Designing a minibinder against an Enterococcus GNAT family protein

The target is a GNAT family protein from Enterococcus: MNISLRKATIDDSPLIQKWWQDGKVMAAVGFPQGLAVSIEEVQQSLHYYEEVSGEFLLIIDEKGHPIGEFAYKPIEAKGATFDIKIGELSRQRQGYGKAALEKGMQRIAAQNRFNRIEITVNSTNEPALKLYEKVGFKQSGFLKDHWVNQVGERCSTVVMVYELADADNGLNKSN

The starting minibinder is: MTTEEKYELLYALQQFAKELLEEFEREARKKGASEEDVKKGRNELQQQFDVILFMFAQVYFSPQ

Structure prediction before any mutation:
């Protein structure tokens, strides 16, 4: 699967708005009916990632078509976090998500600014949990019934961490 | 702020939004609005809260 990542610009805002308005895209993050988000609100999110020294990237297929997003930012204690969506429904479940995840993690690691990647995953999103474990994430916490999705269902969250210090230069823990 | 503290804040914001929606409905009915107009107004307000909650979540997490 050959994809690339490129920085989103404000010209991409209508496409991102389309994805965020689509409940099939947004269900996993708690919005199964989608968001009534404006173009201006999408642009605010793009500016936010720049302001915090993150990146909002688009996932680009082999033909140059944007099919999703990969956005990462710093978090406390030299960590990073990311968000990943395949916004084009016809491209879901075809390996694009895994390919973008691997490319995005390589991009985060290449920054040489972060000691870990930390994400939160809905506990009922078993395919995502299995994918993240397969690529080397480990569960570091569980938050039972800590939030409610758009349709009133209580949700639990798995906290998962990938340590970058282990991948960085070989100061390994067996010493 | 720990991840648990961030989710406690998210939950509190969600409960506050729920209380505001319920108060909106009570006040609209008290003023004689039809149930159709009450539902329409509630849905519009809910849509605004959903965007606010998503923007909040974007600052503090990246939920999957």
């Amino acid at each position: 699967m050959n994809i690339s990542l490129r920085k989103a610009t404000i010209d991409d805002s209508p496409l991102i708005q389309k994805w965020w308005q689509d409940g099939k895209v947004m269900a996993a993050v708690g919005f199964p009916q989608g968001l009534a988000v404006s173009i201006e609100e999408v642009q605010q999110s793009l500016h936010y990632y720049e302001e915090v020294s993150g990146e909002f990237l688009l996932i680009i297929d082999e033909k140059g078509h944007p099919i999703g997003e990969f956005a990462y930012k710093p978090i406390e204690a030299k960590g990073a976090t990311f968000d990943i969506k395949i916004g084009e429904l016809s491209r879901q479940r075809q390996g694009y998500g895994k390919a973008a995840l691997e490319k995005g993690m390589q991009r985060i690691a290449a920054q040489n600014r972060f000691n870990r990647i930390e994400i939160t995953v809905n506990s009922t999103n078993e395919p995502a949990l299995k994918l993240y474990e397969k690529v080397g994430f480990k569960q570091s916490g569980f938050l039972k019934d800590h939030w409610v999705n758009q349709v009133g269902e209580r949700c639990s969250t798995v906290v998962m961490v990938y340590e970058l210090a282990d991948a960085d230069n070989g100061l390994n823990k067996s010493n | 702020m720990t991840t648990e503290e961030k989710y406690e804040l998210l939950y509190a914001l969600q409960q506050f939004a729920k209380e505001l929606l319920e108060e909106f409905e009570r006040e609209a009915r008290k003023k004689g609005a039809s149930e159709e107009d009450v539902k329409k107004g509630r849905n519009e307000l809910q849509q605004q809260f959903d965007v606010i909650l998503f923007m909040f979540a974007q600052v503090y997490f990246s939920p999957q």

All structures and outcomes here are computed predictions about the binding interface, not measurements.

Problem: In the starting design, our first baseline, binder D50 hydrogen-bonds to target Q150, F54 nestles among target W20, M26, F31 and L35, and Q58 bonds to target S45. What's the likely effect of swapping D to V at position 50, F to K at 54 and Q to L at 58?

Solution: Likely a large loss in binding. The variant cannot be placed reliably on the target. Putting charged lysine into a greasy pocket is a plausible cause, though the other swaps also remove polar groups.

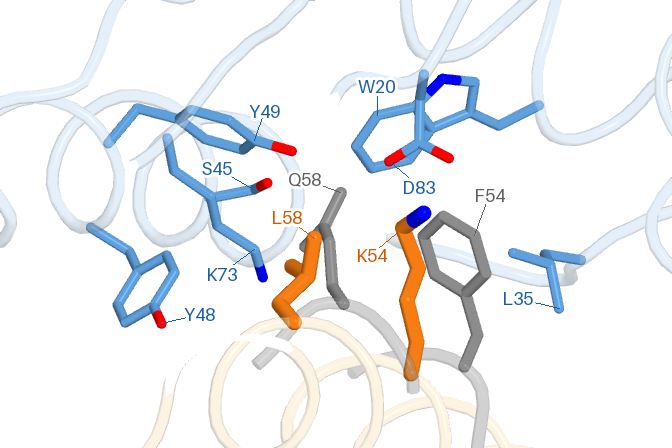
F to K at 54 and Q to L at 58 near target W20, L35 and S45, with old side chains gray, new ones orange and target residues blue. Dashes in these pictures mark polar contacts in a single prediction; some don't hold up in repeat predictions, and the text doesn't count them.

Problem: I need a binder at least as good as the baseline. Does Q to E at position 15, F to N at 54 and Q to I at 58 clear that bar? Binder Q15 has no steady partner, F54 fills the hydrophobic pocket, and Q58 reaches target S45.

Solution: No, it is predicted to fall far short. Again no dependable binding arrangement emerges. Small, polar asparagine is probably a poor substitute for the ring.

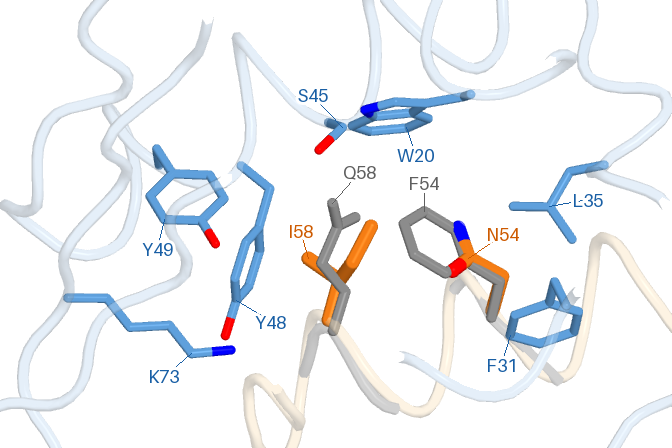
Q to I at 58 and F to N at 54, near target W20, F31 and S45.

Problem: Binder L10 touches target W147, D50 bonds to target Q150, and S62, in the tail, lies against target strand residues T81 to D83. Should we expect L to W at position 10, D to N at 50 and S to G at 62 to keep, gain or lose binding?

Solution: It is likely to lose binding. Binder N50 drops the hydrogen bond, G62 only grazes the strand, and Q64 loses its backbone bond to target N122. Flexible glycine may loosen the tail.

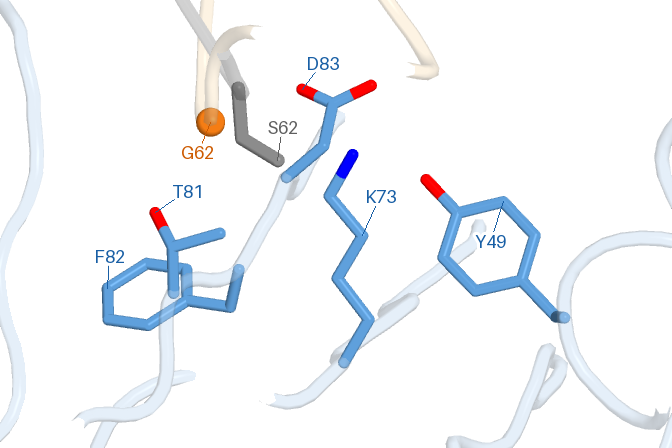
S to G at 62, beside target T81, F82 and D83.

Problem: Binder Q48 makes no steady contact, F54 occupies the pocket, and the terminal Q64 bonds to target F82, T120, N122 and Y132. Does Q to K at position 48, F to Y at 54 and Q to N at 64 give better affinity than the baseline?

Solution: Yes, predicted affinity improves, and this becomes the baseline. Binder Y54 keeps the pocket contacts and adds a hydrogen bond to target K85. The shorter N64 retains its predecessor's bonds and adds the backbone of target I84, while K48 stays unengaged. Either added bond could explain the gain.

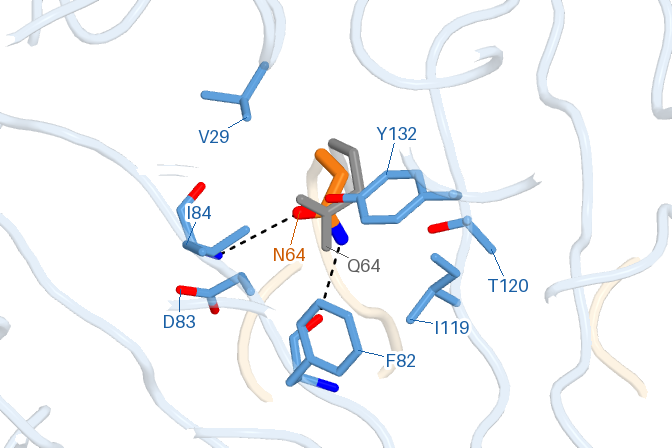
Q to N at 64, among target F82, I84, T120 and Y132.

Problem: Binder V51 touches target V37 and E41, M55 also meets E41, F61 skims target K73, and P63 rests on target V29 and D83. Where does a variant with V to I at position 51, M to Q at 55, F to L at 61 and P to L at 63 land?

Solution: Above the baseline in the prediction, so all four swaps carry forward. Binder I51 reaches target A36, Q55 hydrogen-bonds to target Q44, and the backbones of L61 and L63 bond to target K73 and D83, respectively. Glutamine may suit this polar helix face, and replacing proline frees a backbone NH for bonding.

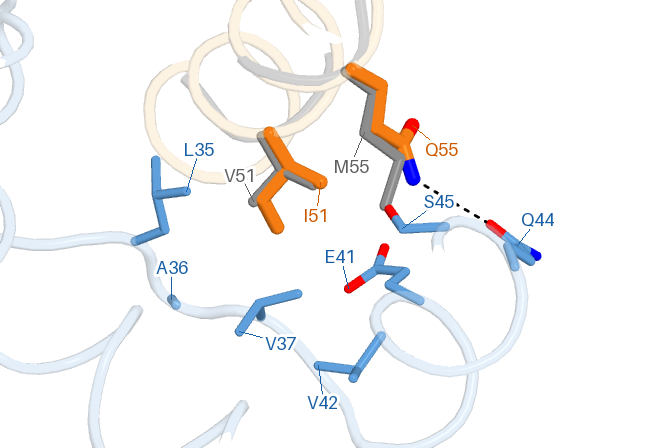
V to I at 51 and M to Q at 55, near target A36, E41 and Q44.

Problem: Binder E4 leans on target L143, while A57 brushes target K73 and the L61 backbone bonds to it. What's the likely effect of E to I at position 4, A to V at 57 and L to F at 61?

Solution: Likely a large loss in binding. Positions 57 and 61 keep their contacts, but binder I4 disengages, Y7 leaves target W147 and T157, and Y11 leaves target V148. The first helix may sit less snugly.

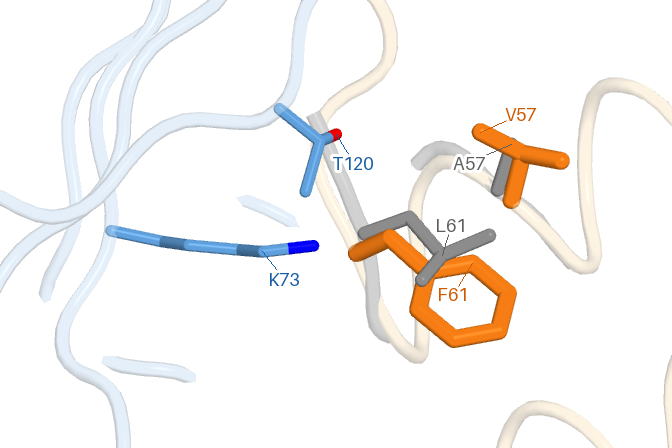
L to F at 61 and A to V at 57, near target K73 and T120.

Problem: Binder E4 touches target L143, Q14 bonds to the backbone of target V148, and Q47 and I51 meet target A36. Can E to D at position 4, Q to L at 14, Q to L at 47 and I to V at 51 at least match the baseline?

Solution: No, its predicted binding falls far short. The shorter D4 hardly reaches target L143, and L14 touches target W147 but lacks the amide to bond to V148. Those losses seem likeliest to matter, since positions 47 and 51 keep their partners.

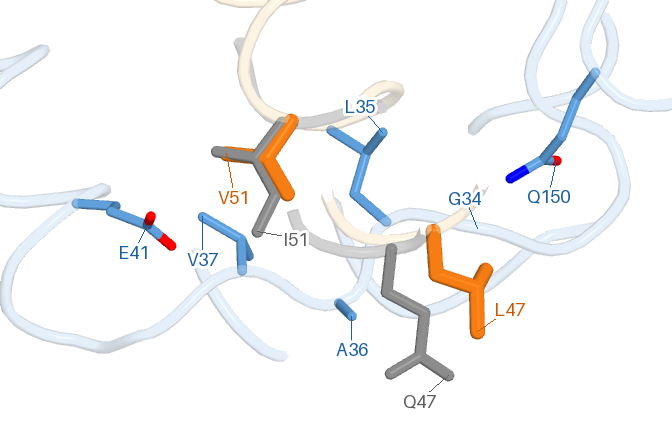
I to V at 51 and Q to L at 47, near target A36, V37 and E41.

Problem: Binder Q14 bonds to target V148, D50 to target Q150, and S62 to target T81 and T120. Is Q to L at position 14, D to T at 50 and S to L at 62 expected to keep, gain or lose binding?

Solution: It is expected to lose a great deal. No trustworthy placement is found, perhaps because polar anchors on both helices and the tail change at once.

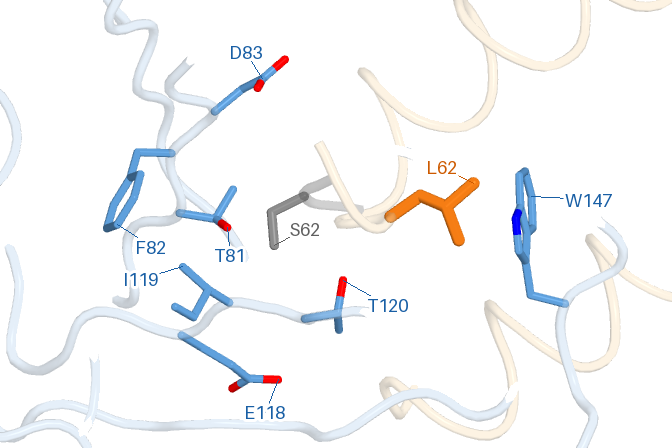
S to L at 62, near target T81, D83 and T120.

Problem: Binder A57 grazes target K73, Q58 bonds to target S45 and K73, S62 to target T81 and T120, and L63 to target D83. Does A to P at position 57, Q to G at 58, S to Q at 62 and L to M at 63 improve affinity?

Solution: No, modelled affinity is much poorer. The binder shifts, G58 and M63 lose the old bonds, and Q62 moves to target V29 and I84. Proline and glycine both disfavor helices, so they may unsettle the end of the second helix.

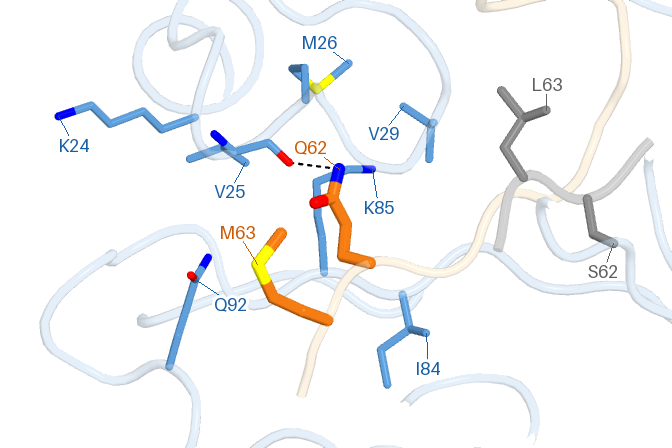
S to Q at 62 and L to M at 63 near target V29 and I84, with the old binder overlaid on the new pose.

Problem: Binder Y7 and S62 both hydrogen-bond to target T120, and D50 bonds to target Q150. Where does Y to F at position 7, D to Y at 50 and S to R at 62 land relative to the baseline?

Solution: Far below it, by prediction. Binder F7 keeps its packing without the hydrogen bond, and Y50 bonds to the backbone of target Q150. R62 bonds to target Y49 but brings positive charge close to target K73, which loses its bonds to binder Q58 and L61. Repulsion is a reasonable suspect.

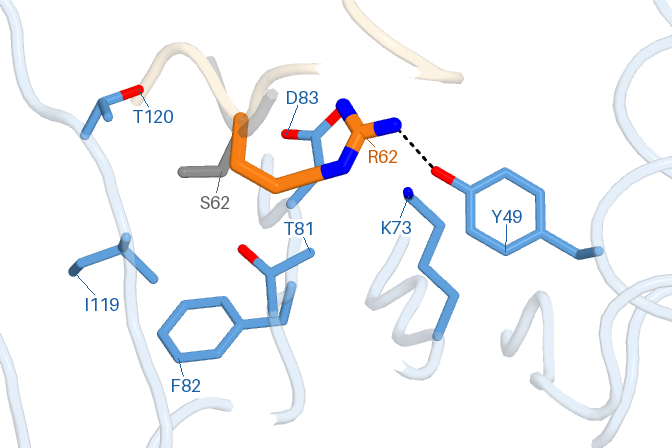
S to R at 62, among target Y49, K73 and D83.

Problem: Binder T3 bonds to target E118 and Y7 to target T120, while Y11 touches target V148 and I51 target A36, V37 and E41. Does T to I at position 3, Y to F at 7, Y to R at 11 and I to V at 51 clear the baseline's bar?

Solution: It roughly matches in predicted binding, so the baseline stays. Binder I3 lies against target E118, T120 and V159, F7 keeps the ring contacts, R11 meets target W147, and V51 lets go of target A36. New packing may offset the lost bonds, and the hydroxyl at 7 looks dispensable.

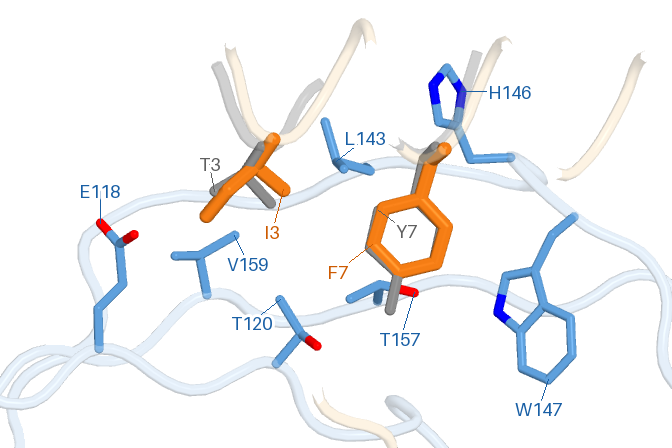
Y to F at 7 and T to I at 3, near target E118, T120 and V159.

Problem: Binder E4 touches target L143, the Y7 ring spans target T120, L143, H146, W147 and T157, and I51 reaches target A36. Would E to D at position 4, Y to E at 7 and I to V at 51 keep, gain or lose binding?

Solution: It would likely lose binding. Binder E7 holds only target L143 and H146, D4 just skims them, and V51 loses target A36. Set beside the phenylalanine variant that matched the baseline, this suggests the ring is what matters at 7.

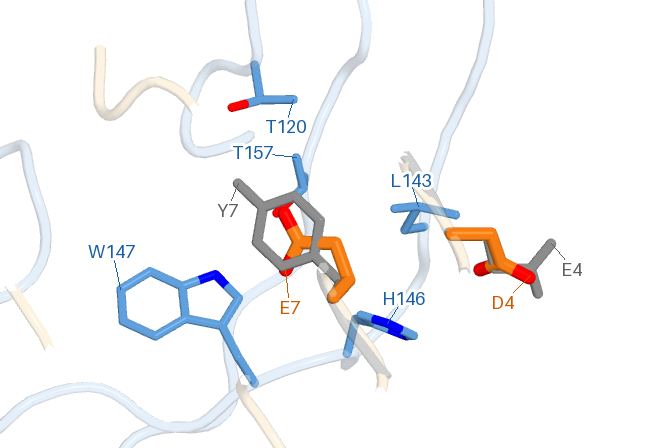
Y to E at 7 and E to D at 4, near target L143, H146 and W147.

Problem: Binder Y11 rests on target V148, Q55 bonds to target Q44, and Y60 brushes target K73. Does Y to K at position 11, Q to T at 55 and Y to Q at 60 give better affinity?

Solution: No, computed affinity is poorer. Binder K11 moves to target H146, T55 and Q60 have no lasting partners, and S62 loses a bond to target T120. Threonine may be too short to reach target Q44.

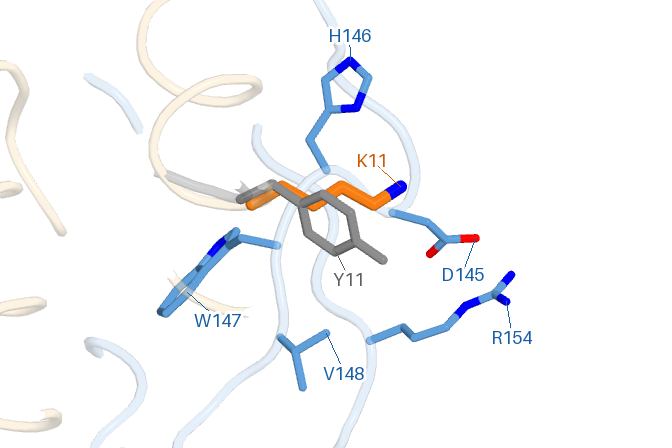
Y to K at 11, near target H146, W147 and V148.

Problem: Binder M1 grazes target E76, E4 touches target L143, and Y54 fills the pocket while bonding to target K85. Where does M to Y at position 1, E to M at 4 and Y to W at 54 land?

Solution: It is predicted to land below the baseline. Positions 1 and 4 keep their contacts. Binder W54 adds target V29 but loses the K85 bond, hinting that extra bulk cannot replace a well-placed hydroxyl.

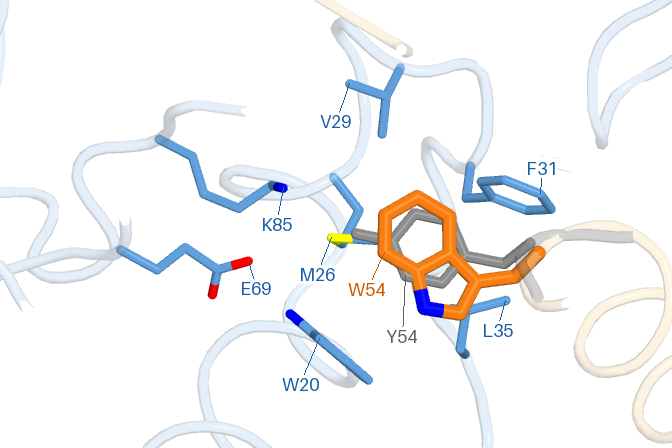
Y to W at 54, among target W20, V29, F31 and K85.

Problem: Binder K6 forms a salt bridge with target E76, Q14 bonds to target V148, and the L61 backbone bonds to target K73. What's the likely effect of K to E at position 6, Q to A at 14 and L to I at 61?

Solution: Likely a steep drop in binding. Binder I61 keeps the backbone bond, but E6 and A14 both lose touch. Reversing a charge and removing an amide probably weaken the first helix's hold.

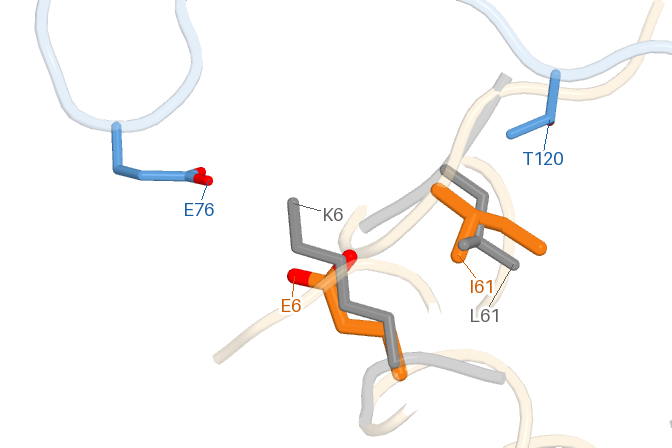
L to I at 61 and K to E at 6, with target E76 and T120.

Problem: Binder L10 touches target W147, I51 covers target A36, V37 and E41, and S62 bonds to target T81 and T120. Is a variant with L to Y at position 10, I to V at 51 and S to N at 62 at least as good as the baseline?

Solution: Yes, it is predicted to surpass it, and it becomes the baseline. Binder N62 trades serine's bonds for ones to target Y49, K73 and D83. Y10 stays on target W147, V51 gives up target A36, and binder E4 and Q46 gain bonds to target H146 and Q150, respectively. A small neutral amide may suit a site flanked by opposite charges, though its contribution is not isolated.

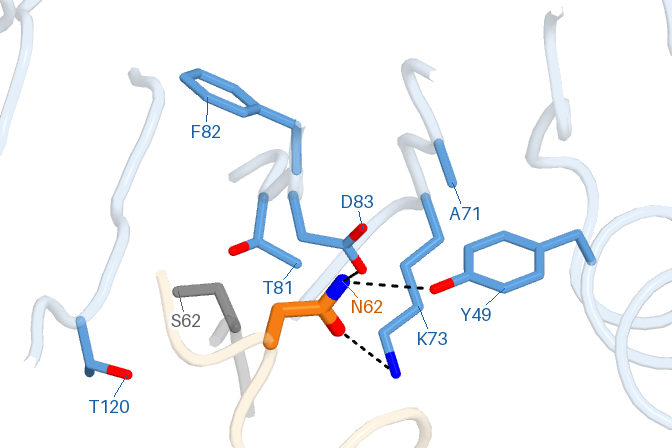
S to N at 62, among target Y49, K73 and D83.

Problem: Binder V51 touches target V37 and E41, Y54 fills the pocket, and Q58 bonds to target S45 and K73. Should V to R at position 51, Y to D at 54 and Q to M at 58 keep, gain or lose binding?

Solution: A heavy loss is expected. Binder R51 gains a salt bridge to target E41, but D54 loses target W20, M26 and K85, and M58 turns toward the pocket without glutamine's bonds. The bridge from binder K6 to target E76 also disappears. A new charge pair apparently cannot repay the missing ring and anchors.

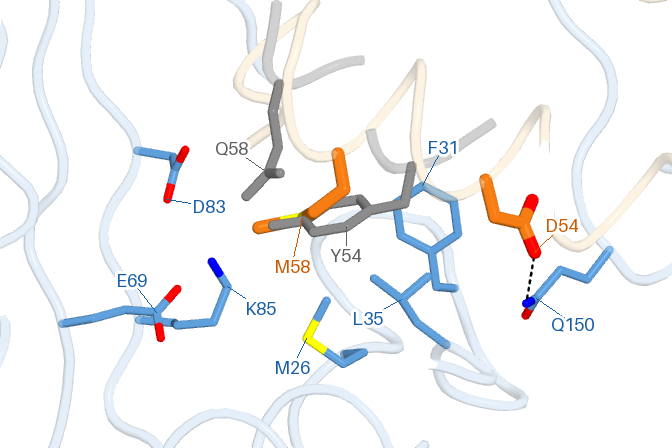
Y to D at 54 and Q to M at 58, near target M26, F31, L35 and K85.

Problem: Binder Y11 lies against target H146 and W147, Q47 touches target A36, and D50 bonds to target Q150. Does Y to H at position 11, Q to G at 47 and D to L at 50 improve affinity?

Solution: No, predicted affinity is much poorer. Binder H11 makes only glancing contact, G47 makes no steady one, and L50 touches target F31 and Q150 without bonding. Binder Q46 also loses its bond to target Q150. Thinner packing and lost hydrogen bonds may both contribute.

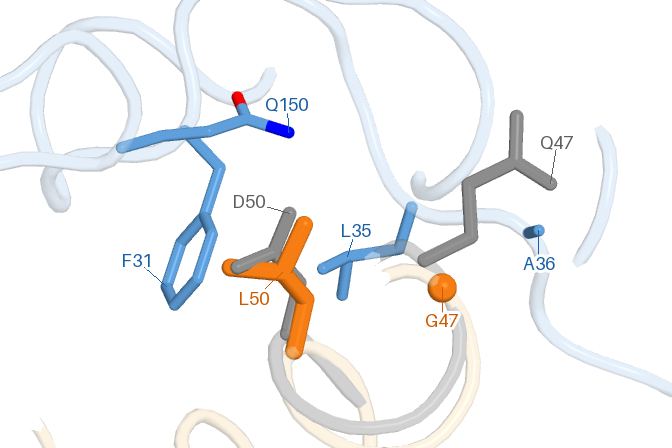
D to L at 50 and Q to G at 47, near target F31, A36 and Q150.

The best design overall, predicted to bind far better than the start, is: MTTEEKYELYYALQQFAKELLEEFEREARKKGASEEDVKKGRNELQQKFDVILYQFAQVYLNLN

It carries Y10, K48, Y54, Q55, L61, N62, L63 and N64, with position 51 back to valine, and its interface is modelled with confidence.

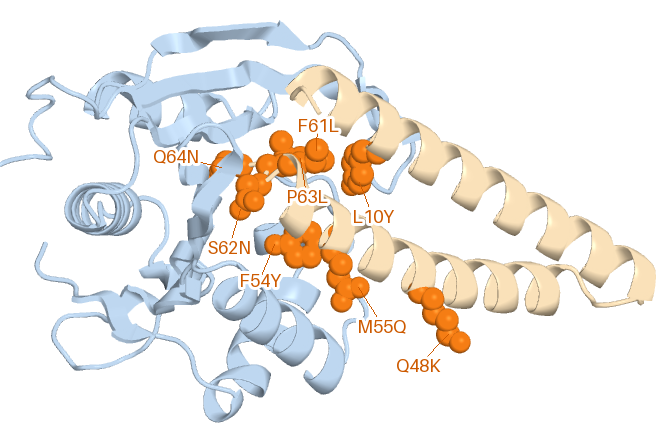
The final complex, with the target pale blue, the binder pale orange and side chains that differ from the start as orange spheres.

So what does this target want? The swaps come in groups, so lessons about single positions are inferences. On the binder's second helix, the predictions favor tyrosine at 54, filling the pocket of target W20, M26, F31 and L35 while bonding to K85. Around it they favor aspartate at 50, glutamine at 55 and 58, and valine or isoleucine at 51.

On the first helix, they favor an aromatic ring at 7 against target L143, H146 and W147, glutamate at 4, lysine at 6 opposite target E76, and glutamine at 14 for the backbone of target V148. In the tail, they favor asparagine at 62 and 64, hydrogen-bonding along the target's strands, with leucine at 61 and 63.

The predictions argue against charged or small polar residues at 54, glycine or bulky side chains at 62, and proline or glycine within the second helix. Above all, they favor keeping the binder's polar anchors: every variant that replaces Q14, D50 or Q58 is predicted to bind less well.